Scientist: The target is a tautomerase family protein from Parvibium lacunae, perhaps one domain of it, and the binder is an 88-residue minibinder.
Target sequence: MMMALVRVDFHESRPPDFQEKIGEIITQVMREVLKVPDAENYVIAEAHSHTAVCHQPGVLDDAQRAQIVFIQITLNQGRTTDLKQAFYAELKQRMQEQLGVSTSAIYINLVEVDRANWAFA
Starting binder sequence: RNYEKSIESVLELAEAGKGPEFEETYRRDVFEYAIELLEAALRDGFGTEKFKEVAKKVLEVFKEIADKNPSLKDLYERYEKLAKKLLS

A model of the two together, with the target as the first chain:
Amino acid sequence: MMMALVRVDFHESRPPDFQEKIGEIITQVMREVLKVPDAENYVIAEAHSHTAVCHQPGVLDDAQRAQIVFIQITLNQGRTTDLKQAFYAELKQRMQEQLGVSTSAIYINLVEVDRANWAFA
Amino acid sequence: RNYEKSIESVLELAEAGKGPEFEETYRRDVFEYAIELLEAALRDGFGTEKFKEVAKKVLEVFKEIADKNPSLKDLYERYEKLAKKLLS
């Protein structure tokens, strides 16, 4: 397998269907831009209580804490910087257009790994 | 069980690997995935017509990649040997 693992973490105040919709958007953009087949993509999306987001005082106010969306994607190495930049831009644009998420609230982290660091079933 | 979906994934990954946005480490990983998949299919006796058809398409894509990337020739030859056994 060349599996991708996705964690999406957001505030519980997001609409009830936010979890399903964001998972669909991420999967679509990963397929279209990063060329991750759906069968290789595993997504966990989770809403968190108000107190789950810890930060330095003065960095985020309460409204920003409620709006922030963290996306961490673990995937195989070997994509160029240009491709990764295109992915961030496209994902942010679709999340804004389709979900109303401010692009300034979206944090995306790609964790690239060697295939040897995976244990497959 | 998931052999047909897996070989379809391999084809998609291999086609992507022809592009300049993907580096040799990515292509090497795709070759290794494909080899492991065919080894498992042969051990399990799996070989539907669909699986064989896609394995042929992967072989052609891998040939194109290996022709442009000599460092992948050994992996290409390993895949080719397994594909010939599957298709015989």
How does the starting design sit?

Colleague: It uses two helices and the loop between them. On helix 1, the binder's Ser9, Glu12, Leu13 and Ala16 lie along the target's Lys35, Pro37 and Glu40, with Leu13 also reaching the target's Met2. In the loop, the backbones of Glu21 and Glu23 pair with those of the target's Thr80 and Gly78, while Phe22 sits against Lys35, Arg79 and Leu83. On helix 2, Tyr26, Asp29, Val30 and Tyr33 gather around the target's flexible-looking start, mainly Met2, and Glu36 forms a salt bridge with the target's Arg115. The third helix makes no steady contact. Everything here, the structures as well as the verdicts on binding, is calculated; none of it has been measured.

Scientist: The first variant pairs E21D with Y26F. Glu21 pairs with Thr80 through its backbone and touches Leu83; Tyr26, on helix 2, rests on Met2 and Gly78. Do the two mutations confer improved recognition of the target?

Colleague: Yes, recognition is predicted to improve, so both carry forward. Asp21 keeps the paired backbone and the Leu83 contact, though one further backbone hydrogen bond to Thr80 goes. Phe26 touches the same two residues as before. Perhaps shedding a polar hydroxyl beside Met2 helps, but the two mutations aren't separated.

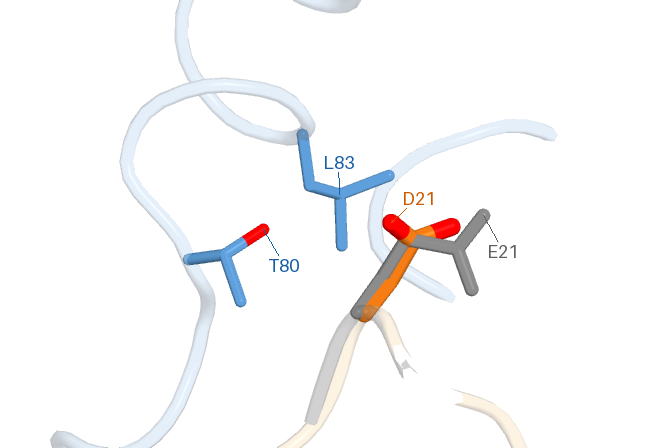
Close-up of E21D, with the old side chain in gray, the new one in orange and the target's Thr80 and Leu83 in blue. Each close-up shows one of several predicted models, with close polar atoms joined by dashes; the text counts only contacts that most of the models share.

Scientist: Next, L13M with F26H, on that new incumbent. Leu13 touches Met2 and Pro37 from helix 1, and Phe26 covers Met2 and Gly78. What does the pair do to binding?

Colleague: It is predicted to weaken it, so the incumbent stays. Met13 keeps both of Leu13's contacts, but His26 holds only Gly78. Val30 also loses Met2, and Tyr33 loses Glu40. A likely reason is that histidine is more polar than phenylalanine and suits Met2 less well.

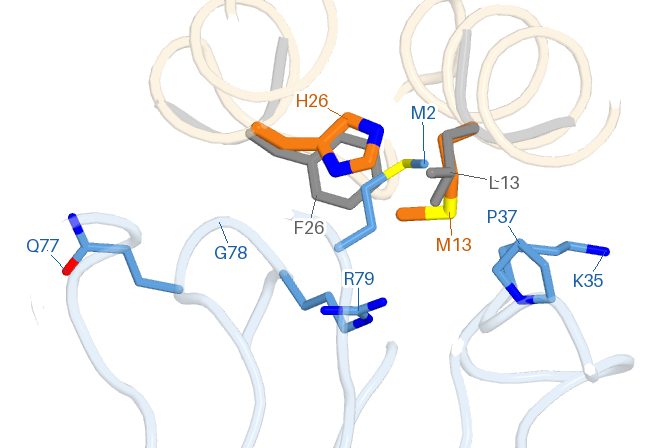
Close-up of L13M and F26H, with the target's Met2, Lys35, Pro37, Gln77, Gly78 and Arg79 drawn.

Scientist: Now F22Y, F26Y and K57Q together. Phe22 lies in the loop against Lys35, Arg79 and Leu83; Phe26 is on Met2 and Gly78; Lys57, on helix 3, has no steady contact. Assuming this variant were built, would it beat the incumbent at binding?

Colleague: Probably not; the prediction is that it would fall short. Yet Tyr22 keeps its neighbors and adds a hydrogen bond to the backbone of the target's Leu34, Tyr26 keeps both contacts, and Asp21 gains a hydrogen bond to Thr80. Gln57 still touches nothing steadily. The contacts don't explain the drop.

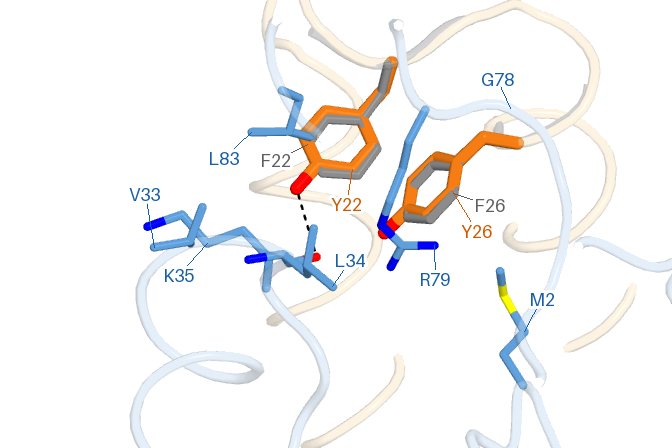
Close-up of F22Y and F26Y, with the target's Met2, Val33, Leu34, Lys35, Gly78, Arg79 and Leu83 drawn.

Scientist: Then E12V, F22H and D29G. Glu12 touches Pro37, Phe22 fills the spot by Lys35, Arg79 and Leu83, and Asp29 on helix 2 meets Met2 and Arg115. Does this trio confer improved recognition?

Colleague: No, recognition is predicted to worsen by a large margin. The model doesn't settle on a reliable way for this variant to dock, so there are no new contacts to read. Losing Asp29's negative charge opposite Arg115 may contribute, but three mutations came at once and none can be singled out.

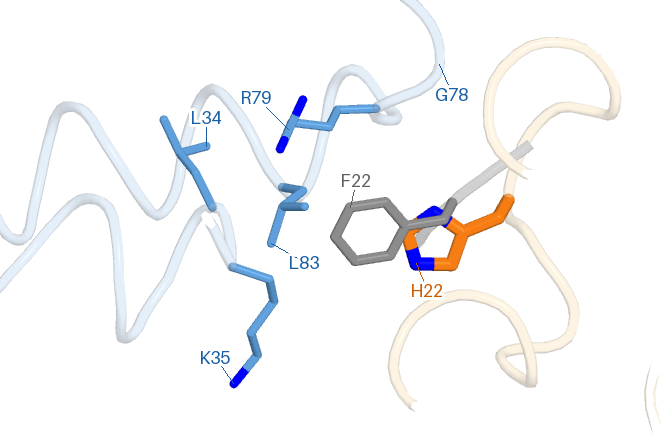
Close-up of F22H, with the variant laid onto the earlier design's pose and the target's Leu34, Lys35, Gly78, Arg79 and Leu83 drawn.

Scientist: What do L13F, P20S and F26H do to binding? Leu13 is on Met2 and Pro37, Pro20 in the loop has only a marginal brush with Thr80, and Phe26 covers Met2 and Gly78.

Colleague: Together they are predicted to weaken it badly. Phe13 keeps Leu13's contacts and adds Glu40, and Ser20 is as marginal as Pro20 was. His26 again touches Gly78 but not Met2, while Val30 loses Met2 and Tyr33 loses Glu40. Histidine's polarity next to Met2 is again a plausible cause, though not an isolated one.

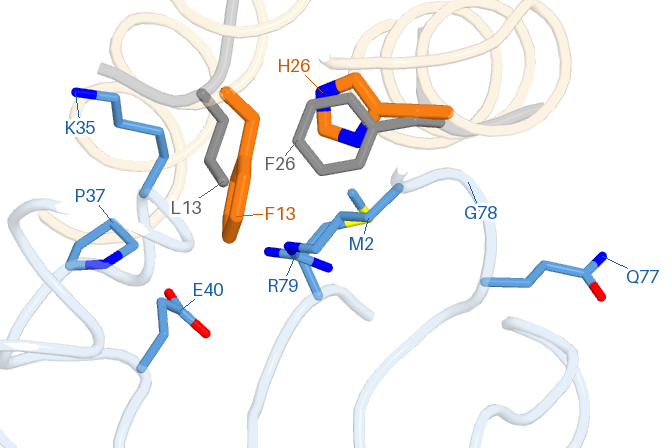
Close-up of L13F and F26H, with the target's Met2, Lys35, Pro37, Glu40, Gln77, Gly78 and Arg79 drawn.

Scientist: Here is a single mutation, F22P, at the loop residue set against Lys35, Arg79 and Leu83. If it were built, would it beat the incumbent?

Colleague: Probably not; it is expected to fall far short. No dependable docked arrangement comes out of the model, so no contacts can be compared. Proline lacks the aromatic ring and stiffens the backbone, and either could matter in this loop. Because F22P stands alone, the predicted loss belongs to it.

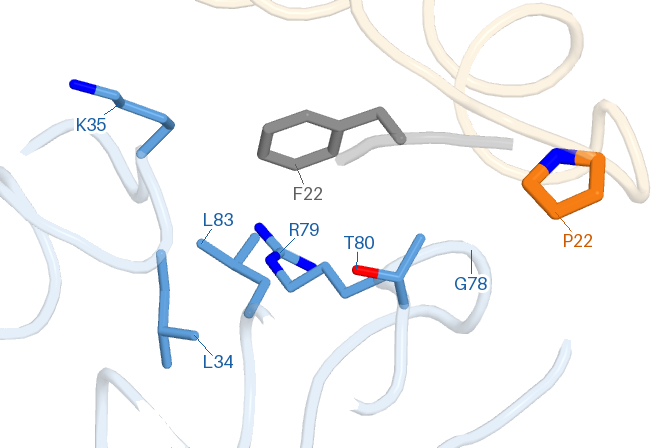
Close-up of F22P, with the variant laid onto the earlier design's pose and the target's Leu34, Lys35, Gly78, Arg79, Thr80 and Leu83 drawn.

Scientist: Another single mutation: L13Y. Leu13 still touches Met2 and Pro37 from helix 1. Does L13Y confer improved recognition of the target?

Colleague: Yes, recognition is predicted to improve, and Tyr13 joins the incumbent. Its side chain hydrogen-bonds to the backbone of Met2, and it touches Glu40 as well as Met2 and Pro37. A hydrogen bond between Asp29 and the target's Asn76 appears too. Tyrosine probably suits the site because it offers both a broad ring and a polar hydroxyl.

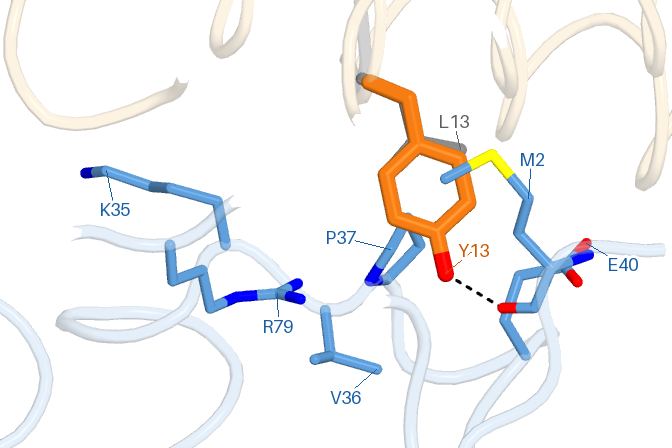
Close-up of L13Y, with the target's Met2, Lys35, Val36, Pro37, Glu40 and Arg79 drawn.

Scientist: On that background come R1Q, G17A and F26L. Arg1 has at most a fleeting touch with the target's Ala121, Gly17 on helix 1 touches nothing steadily, and Phe26 is on Met2 and Gly78. What do they do to binding?

Colleague: They are predicted to strengthen it, so all three carry forward. Leu26 keeps Met2 and Gly78 and adds Arg79, while Phe22 gives up Leu83. Gln1 and Ala17 make no steady contact. Leucine's greasy side chain plausibly suits Met2, but alanine also favors a helix more than glycine does, so the credit can't be divided.

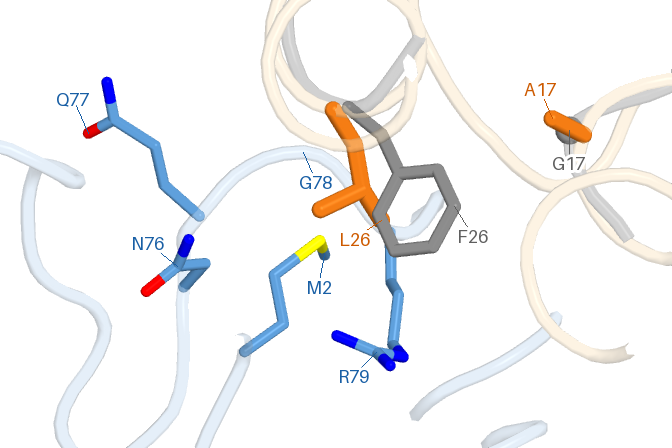
Close-up of F26L and G17A, with the target's Met2, Asn76, Gln77, Gly78 and Arg79 drawn.

Scientist: Now D21E with L26Y, which puts both positions back to their starting residues. Asp21 pairs with Thr80 and touches Leu83; Leu26 covers Met2, Gly78 and Arg79. Would this variant beat the incumbent?

Colleague: Probably not; the prediction puts it far behind. Glu21 keeps Asp21's contacts, but Tyr26 loses Arg79 and Ser9 loses its hydrogen bond to Glu40. There are gains as well: Tyr13 bonds to Glu40, Phe22 touches Leu83, and the binder's Glu32 forms a salt bridge with Arg115. Tyrosine's extra polarity at 26 may cost more than those gains return.

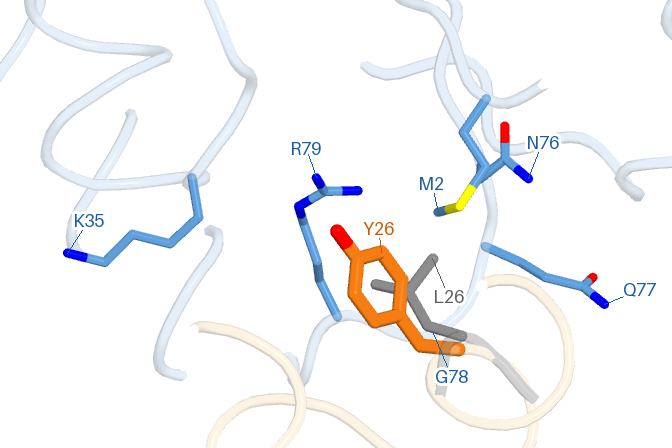
Close-up of L26Y, with the target's Met2, Lys35, Asn76, Gln77, Gly78 and Arg79 drawn.

Scientist: E12Q and Y33H come next. Glu12 touches Pro37, and Tyr33 on helix 2 touches Met1, Met2 and Glu40, with a hydrogen bond to Glu40. Does the pair confer improved recognition?

Colleague: No, recognition is predicted to worsen greatly. Gln12 still touches Pro37. His33 hydrogen-bonds to the backbone of Met1 and stays near both methionines, but loses Glu40 altogether, and a new Glu32 salt bridge with Arg115 doesn't make up for it. Histidine's smaller ring may simply cover less here.

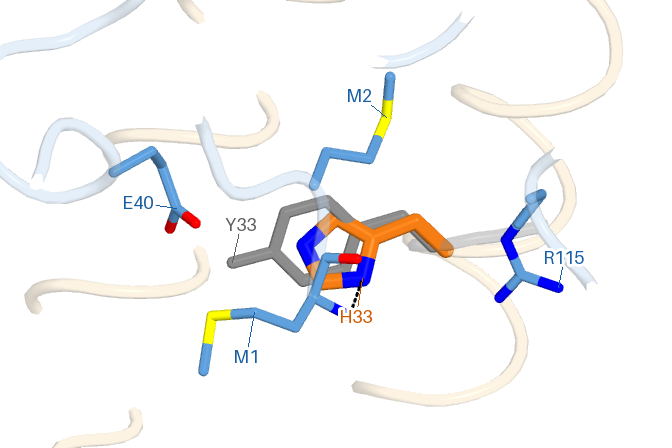
Close-up of Y33H, with the target's Met1, Met2, Glu40 and Arg115 drawn.

Scientist: What do E12M, A16Q and L26Y do to binding? Glu12 is on Pro37, Ala16 is on Lys35, and Leu26 covers Met2, Gly78 and Arg79.

Colleague: They are predicted to weaken it severely. Met12 keeps Pro37, Gln16 all but loses Lys35, and Tyr26 again misses Arg79. Ser9 lets go of Pro37 and most of its hold on Glu40, and Tyr13 leaves Pro37, despite a few gains near Gln77 and Thr80. Gln16's greater bulk may disturb helix 1, but the mutations aren't separated.

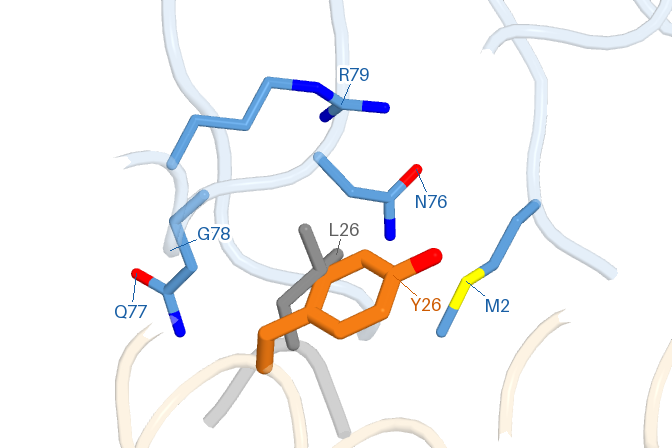
Close-up of L26Y, with the target's Met2, Asn76, Gln77, Gly78 and Arg79 drawn.

Scientist: Then Y13S, L26A and V30L. Tyr13 touches Met2, Pro37 and Glu40 and bonds to Met2's backbone; Leu26 covers Met2, Gly78 and Arg79; Val30 sits on Met2. Would this variant beat the incumbent?

Colleague: Probably not; it is expected to fall far short. Ser13 shifts to Lys35, bonding to its backbone, Ala26 keeps only Gly78, and Leu30 has no more than a faint touch with Pro37. Ser9 loses Glu40 and Glu12 loses Pro37. Ser13 and Ala26 are probably too small to cover Met2.

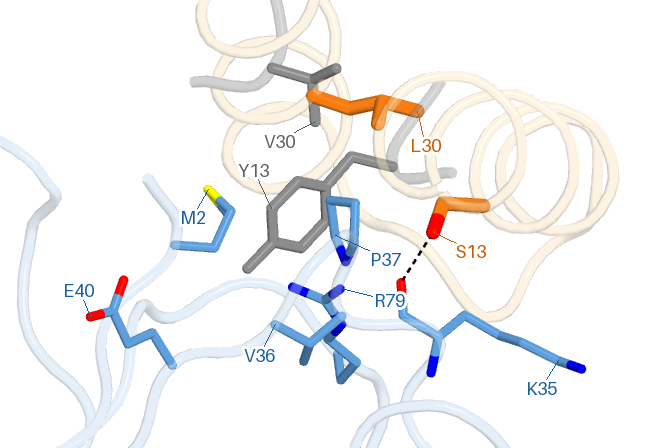
Close-up of Y13S and V30L, with the target's Met2, Lys35, Val36, Pro37, Glu40 and Arg79 drawn.

Scientist: Y13I and Y33I replace both of the tyrosines around Met2 and Glu40. Tyr13 also touches Pro37, and Tyr33 also touches Met1. Does this confer improved recognition?

Colleague: No, recognition is predicted to worsen by a large margin. Ile13 keeps Met2 and Pro37, and Ile33 keeps both methionines and adds Arg115, but neither touches Glu40. Asp29 and Glu32 now form salt bridges with Arg115, while Asp29 drops Asn76 and Met2. Isoleucine has neither ring nor hydroxyl, which likely hurts at one position or both.

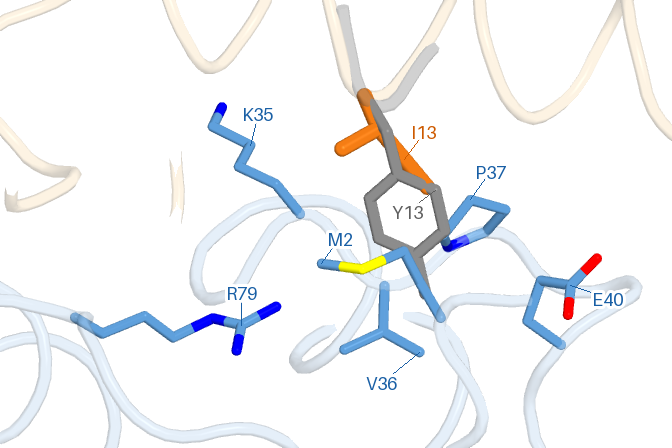
Close-up of Y13I, with the target's Met2, Lys35, Val36, Pro37, Glu40 and Arg79 drawn.

Scientist: What do E12L and D29N do to binding? Glu12 touches Pro37; Asp29 touches Met2 and Arg115 and hydrogen-bonds to Asn76.

Colleague: They are predicted to weaken it, plainly but less drastically than many others. Leu12 still touches Pro37, and Asn29 still touches Met2 and Arg115, but the bond to Asn76 goes, as does Ser9's bond to Glu40. Asparagine has no charge to offer Arg115, which may be part of the cost.

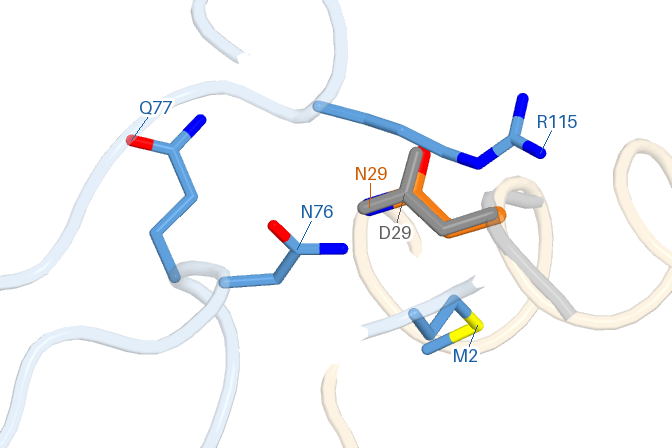
Close-up of D29N, with the target's Met2, Asn76, Gln77 and Arg115 drawn.

Scientist: Now S9I, E12W and E36W. Ser9 touches Pro37 and hydrogen-bonds to Glu40, Glu12 is on Pro37, and Glu36 holds the salt bridge with Arg115. Would this variant beat the incumbent?

Colleague: Probably not; the prediction is a large shortfall. Trp12 spreads over Lys35, Val36 and Pro37, and Ile9 touches Ala39 and Glu40. Trp36, though, scarcely meets Met1 or Arg115, and Tyr13 loses its bond to Met2's backbone. An uncharged tryptophan can't replace Glu36's salt bridge, which is one likely cost among three mutations.

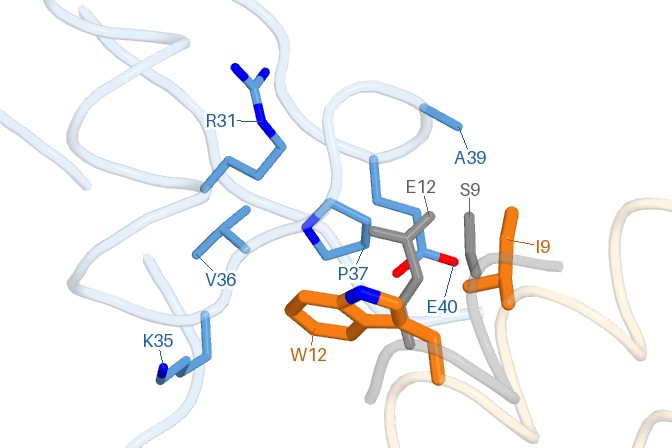
Close-up of S9I and E12W, with the target's Arg31, Lys35, Val36, Pro37, Ala39 and Glu40 drawn.

Scientist: S9M and D29E: Ser9 is by Pro37 and Glu40, bonded to the latter, and Asp29 touches Met2 and Arg115 and bonds to Asn76. Do they confer improved recognition?

Colleague: No, recognition is predicted to worsen greatly. Met9 touches Pro37, Ala39 and Glu40 but can't replace serine's hydrogen bond, though Tyr13 gains one to Glu40. Glu29 keeps Asn76 and Arg115 but leaves Met2. Glutamate has the same charge as aspartate, so its extra length may matter, if position 29 is to blame at all.

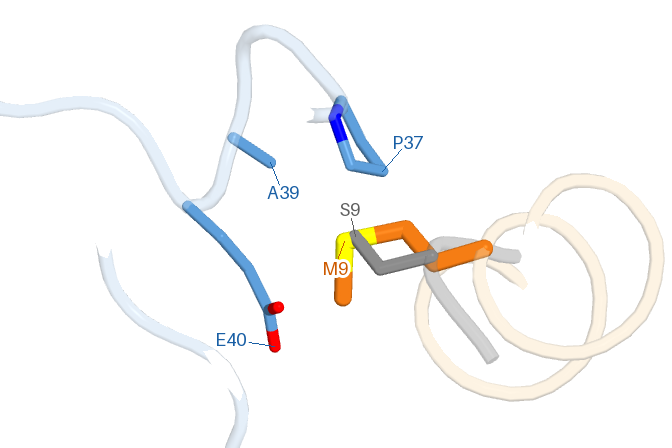
Close-up of S9M, with the target's Pro37, Ala39 and Glu40 drawn.

Scientist: What does S9K alone do to binding, at that same spot by Pro37 and Glu40?

Colleague: It is predicted to weaken it greatly. The model gives no trustworthy placement for this variant, so there are no contacts to compare. Lysine's positive charge ought to suit Glu40, so charge doesn't explain the result; its size might.

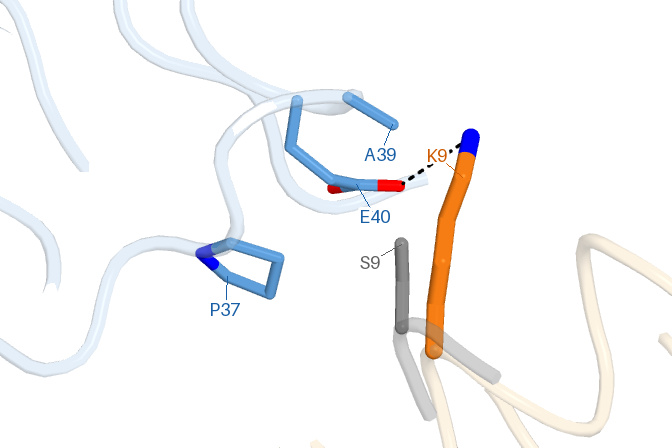
Close-up of S9K, with the target's Pro37, Ala39 and Glu40 drawn.

Scientist: Y33F is also alone. Tyr33 touches Met1, Met2 and Glu40 and hydrogen-bonds to Glu40. If built, would it beat the incumbent?

Colleague: Probably not; the two are predicted to be about even, so the incumbent keeps Tyr33. Phe33 holds all three contacts and loses only the hydrogen bond. That suggests the aromatic ring matters more here than the hydroxyl.

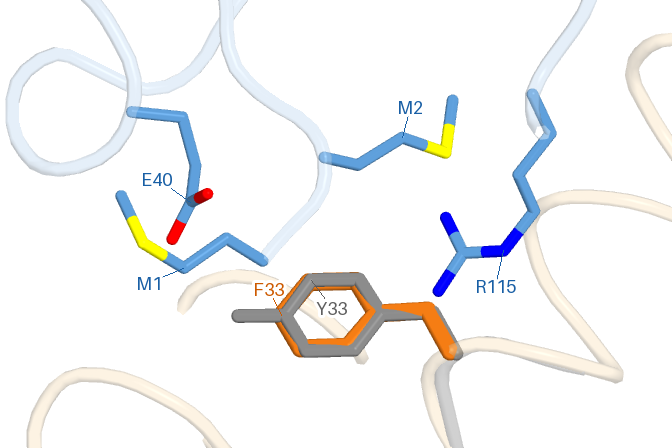
Close-up of Y33F, with the target's Met1, Met2, Glu40 and Arg115 drawn.

Scientist: And F22L with D29K? Phe22 is against Lys35 and Arg79; Asp29 is on Met2 and Arg115, bonded to Asn76. Does the pair confer improved recognition?

Colleague: No, recognition is predicted to worsen by a large margin. Again the model finds no docked position worth trusting. Lysine at 29 would put a positive charge near Arg115's, a likely source of repulsion, though F22L may contribute.

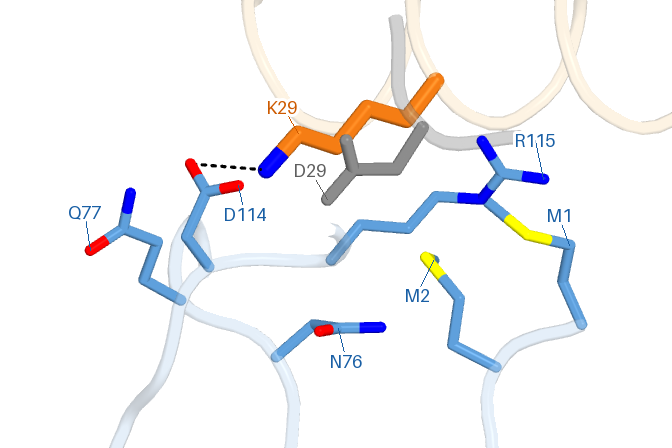
Close-up of D29K, with the target's Met1, Met2, Asn76, Gln77, Asp114 and Arg115 drawn.

Scientist: So which design stands as the overall best?

Colleague: The incumbent from the R1Q, G17A and F26L variant. Relative to the start it carries R1Q, L13Y, G17A, E21D and Y26L, and it is predicted to bind far better than the start does.
Final binder sequence: QNYEKSIESVLEYAEAAKGPDFEETLRRDVFEYAIELLEAALRDGFGTEKFKEVAKKVLEVFKEIADKNPSLKDLYERYEKLAKKLLS

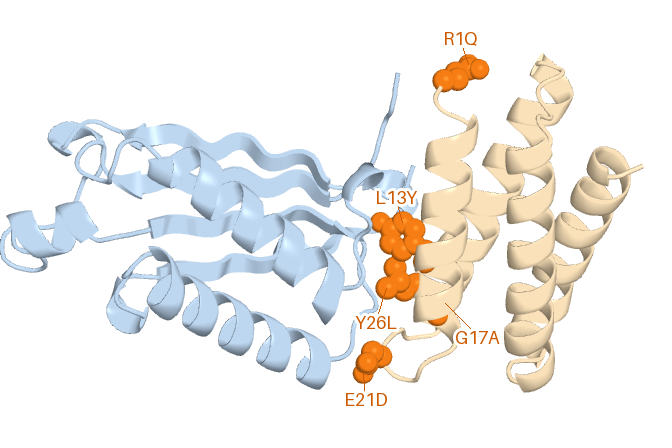
The whole final complex, with the target in pale blue, the binder in pale orange and the side chains that differ from the start as orange spheres.

Scientist: What, then, does this target want from a binder?

Colleague: The predictions favor a broad side chain with a hydroxyl at binder position 13, where tyrosine reaches Met2, Pro37 and Glu40. That is the best-supported gain, since L13Y was tried alone. At 26, by Met2 and Gly78, they favor a greasy residue, with leucine in the best design; histidine, alanine and a return to tyrosine all sit in weaker variants, though always with other mutations. At 33, keep an aromatic ring: phenylalanine matches tyrosine, while histidine and isoleucine appear only in much weaker combinations.

In the loop, keep Phe22. Proline alone is predicted to be very costly, and tyrosine, histidine and leucine all come in losing combinations. Keep the backbone pairing of 21 and 23 with Thr80 and Gly78 as well, though pairing alone doesn't secure a good result.

At 9, keep the small, polar serine beside Glu40; lysine alone is predicted to do great harm, and isoleucine and methionine fare badly in company. At 29, keep aspartate, near Asn76 and Arg115. Glycine, asparagine, glutamate and lysine all accompany losses, though none was tested alone. Glu36's salt bridge with Arg115 also looks worth keeping, on the thinner evidence of one combined variant. Glu12 is less clear: its replacements usually still touch Pro37, yet every variant containing one is predicted to be weaker.

Above all, avoid trading these contacts for new ones elsewhere. Several weaker variants gain a salt bridge from Glu32 to Arg115, and it rescues none of them. A count of contacts is no substitute for the right side chain in the right place.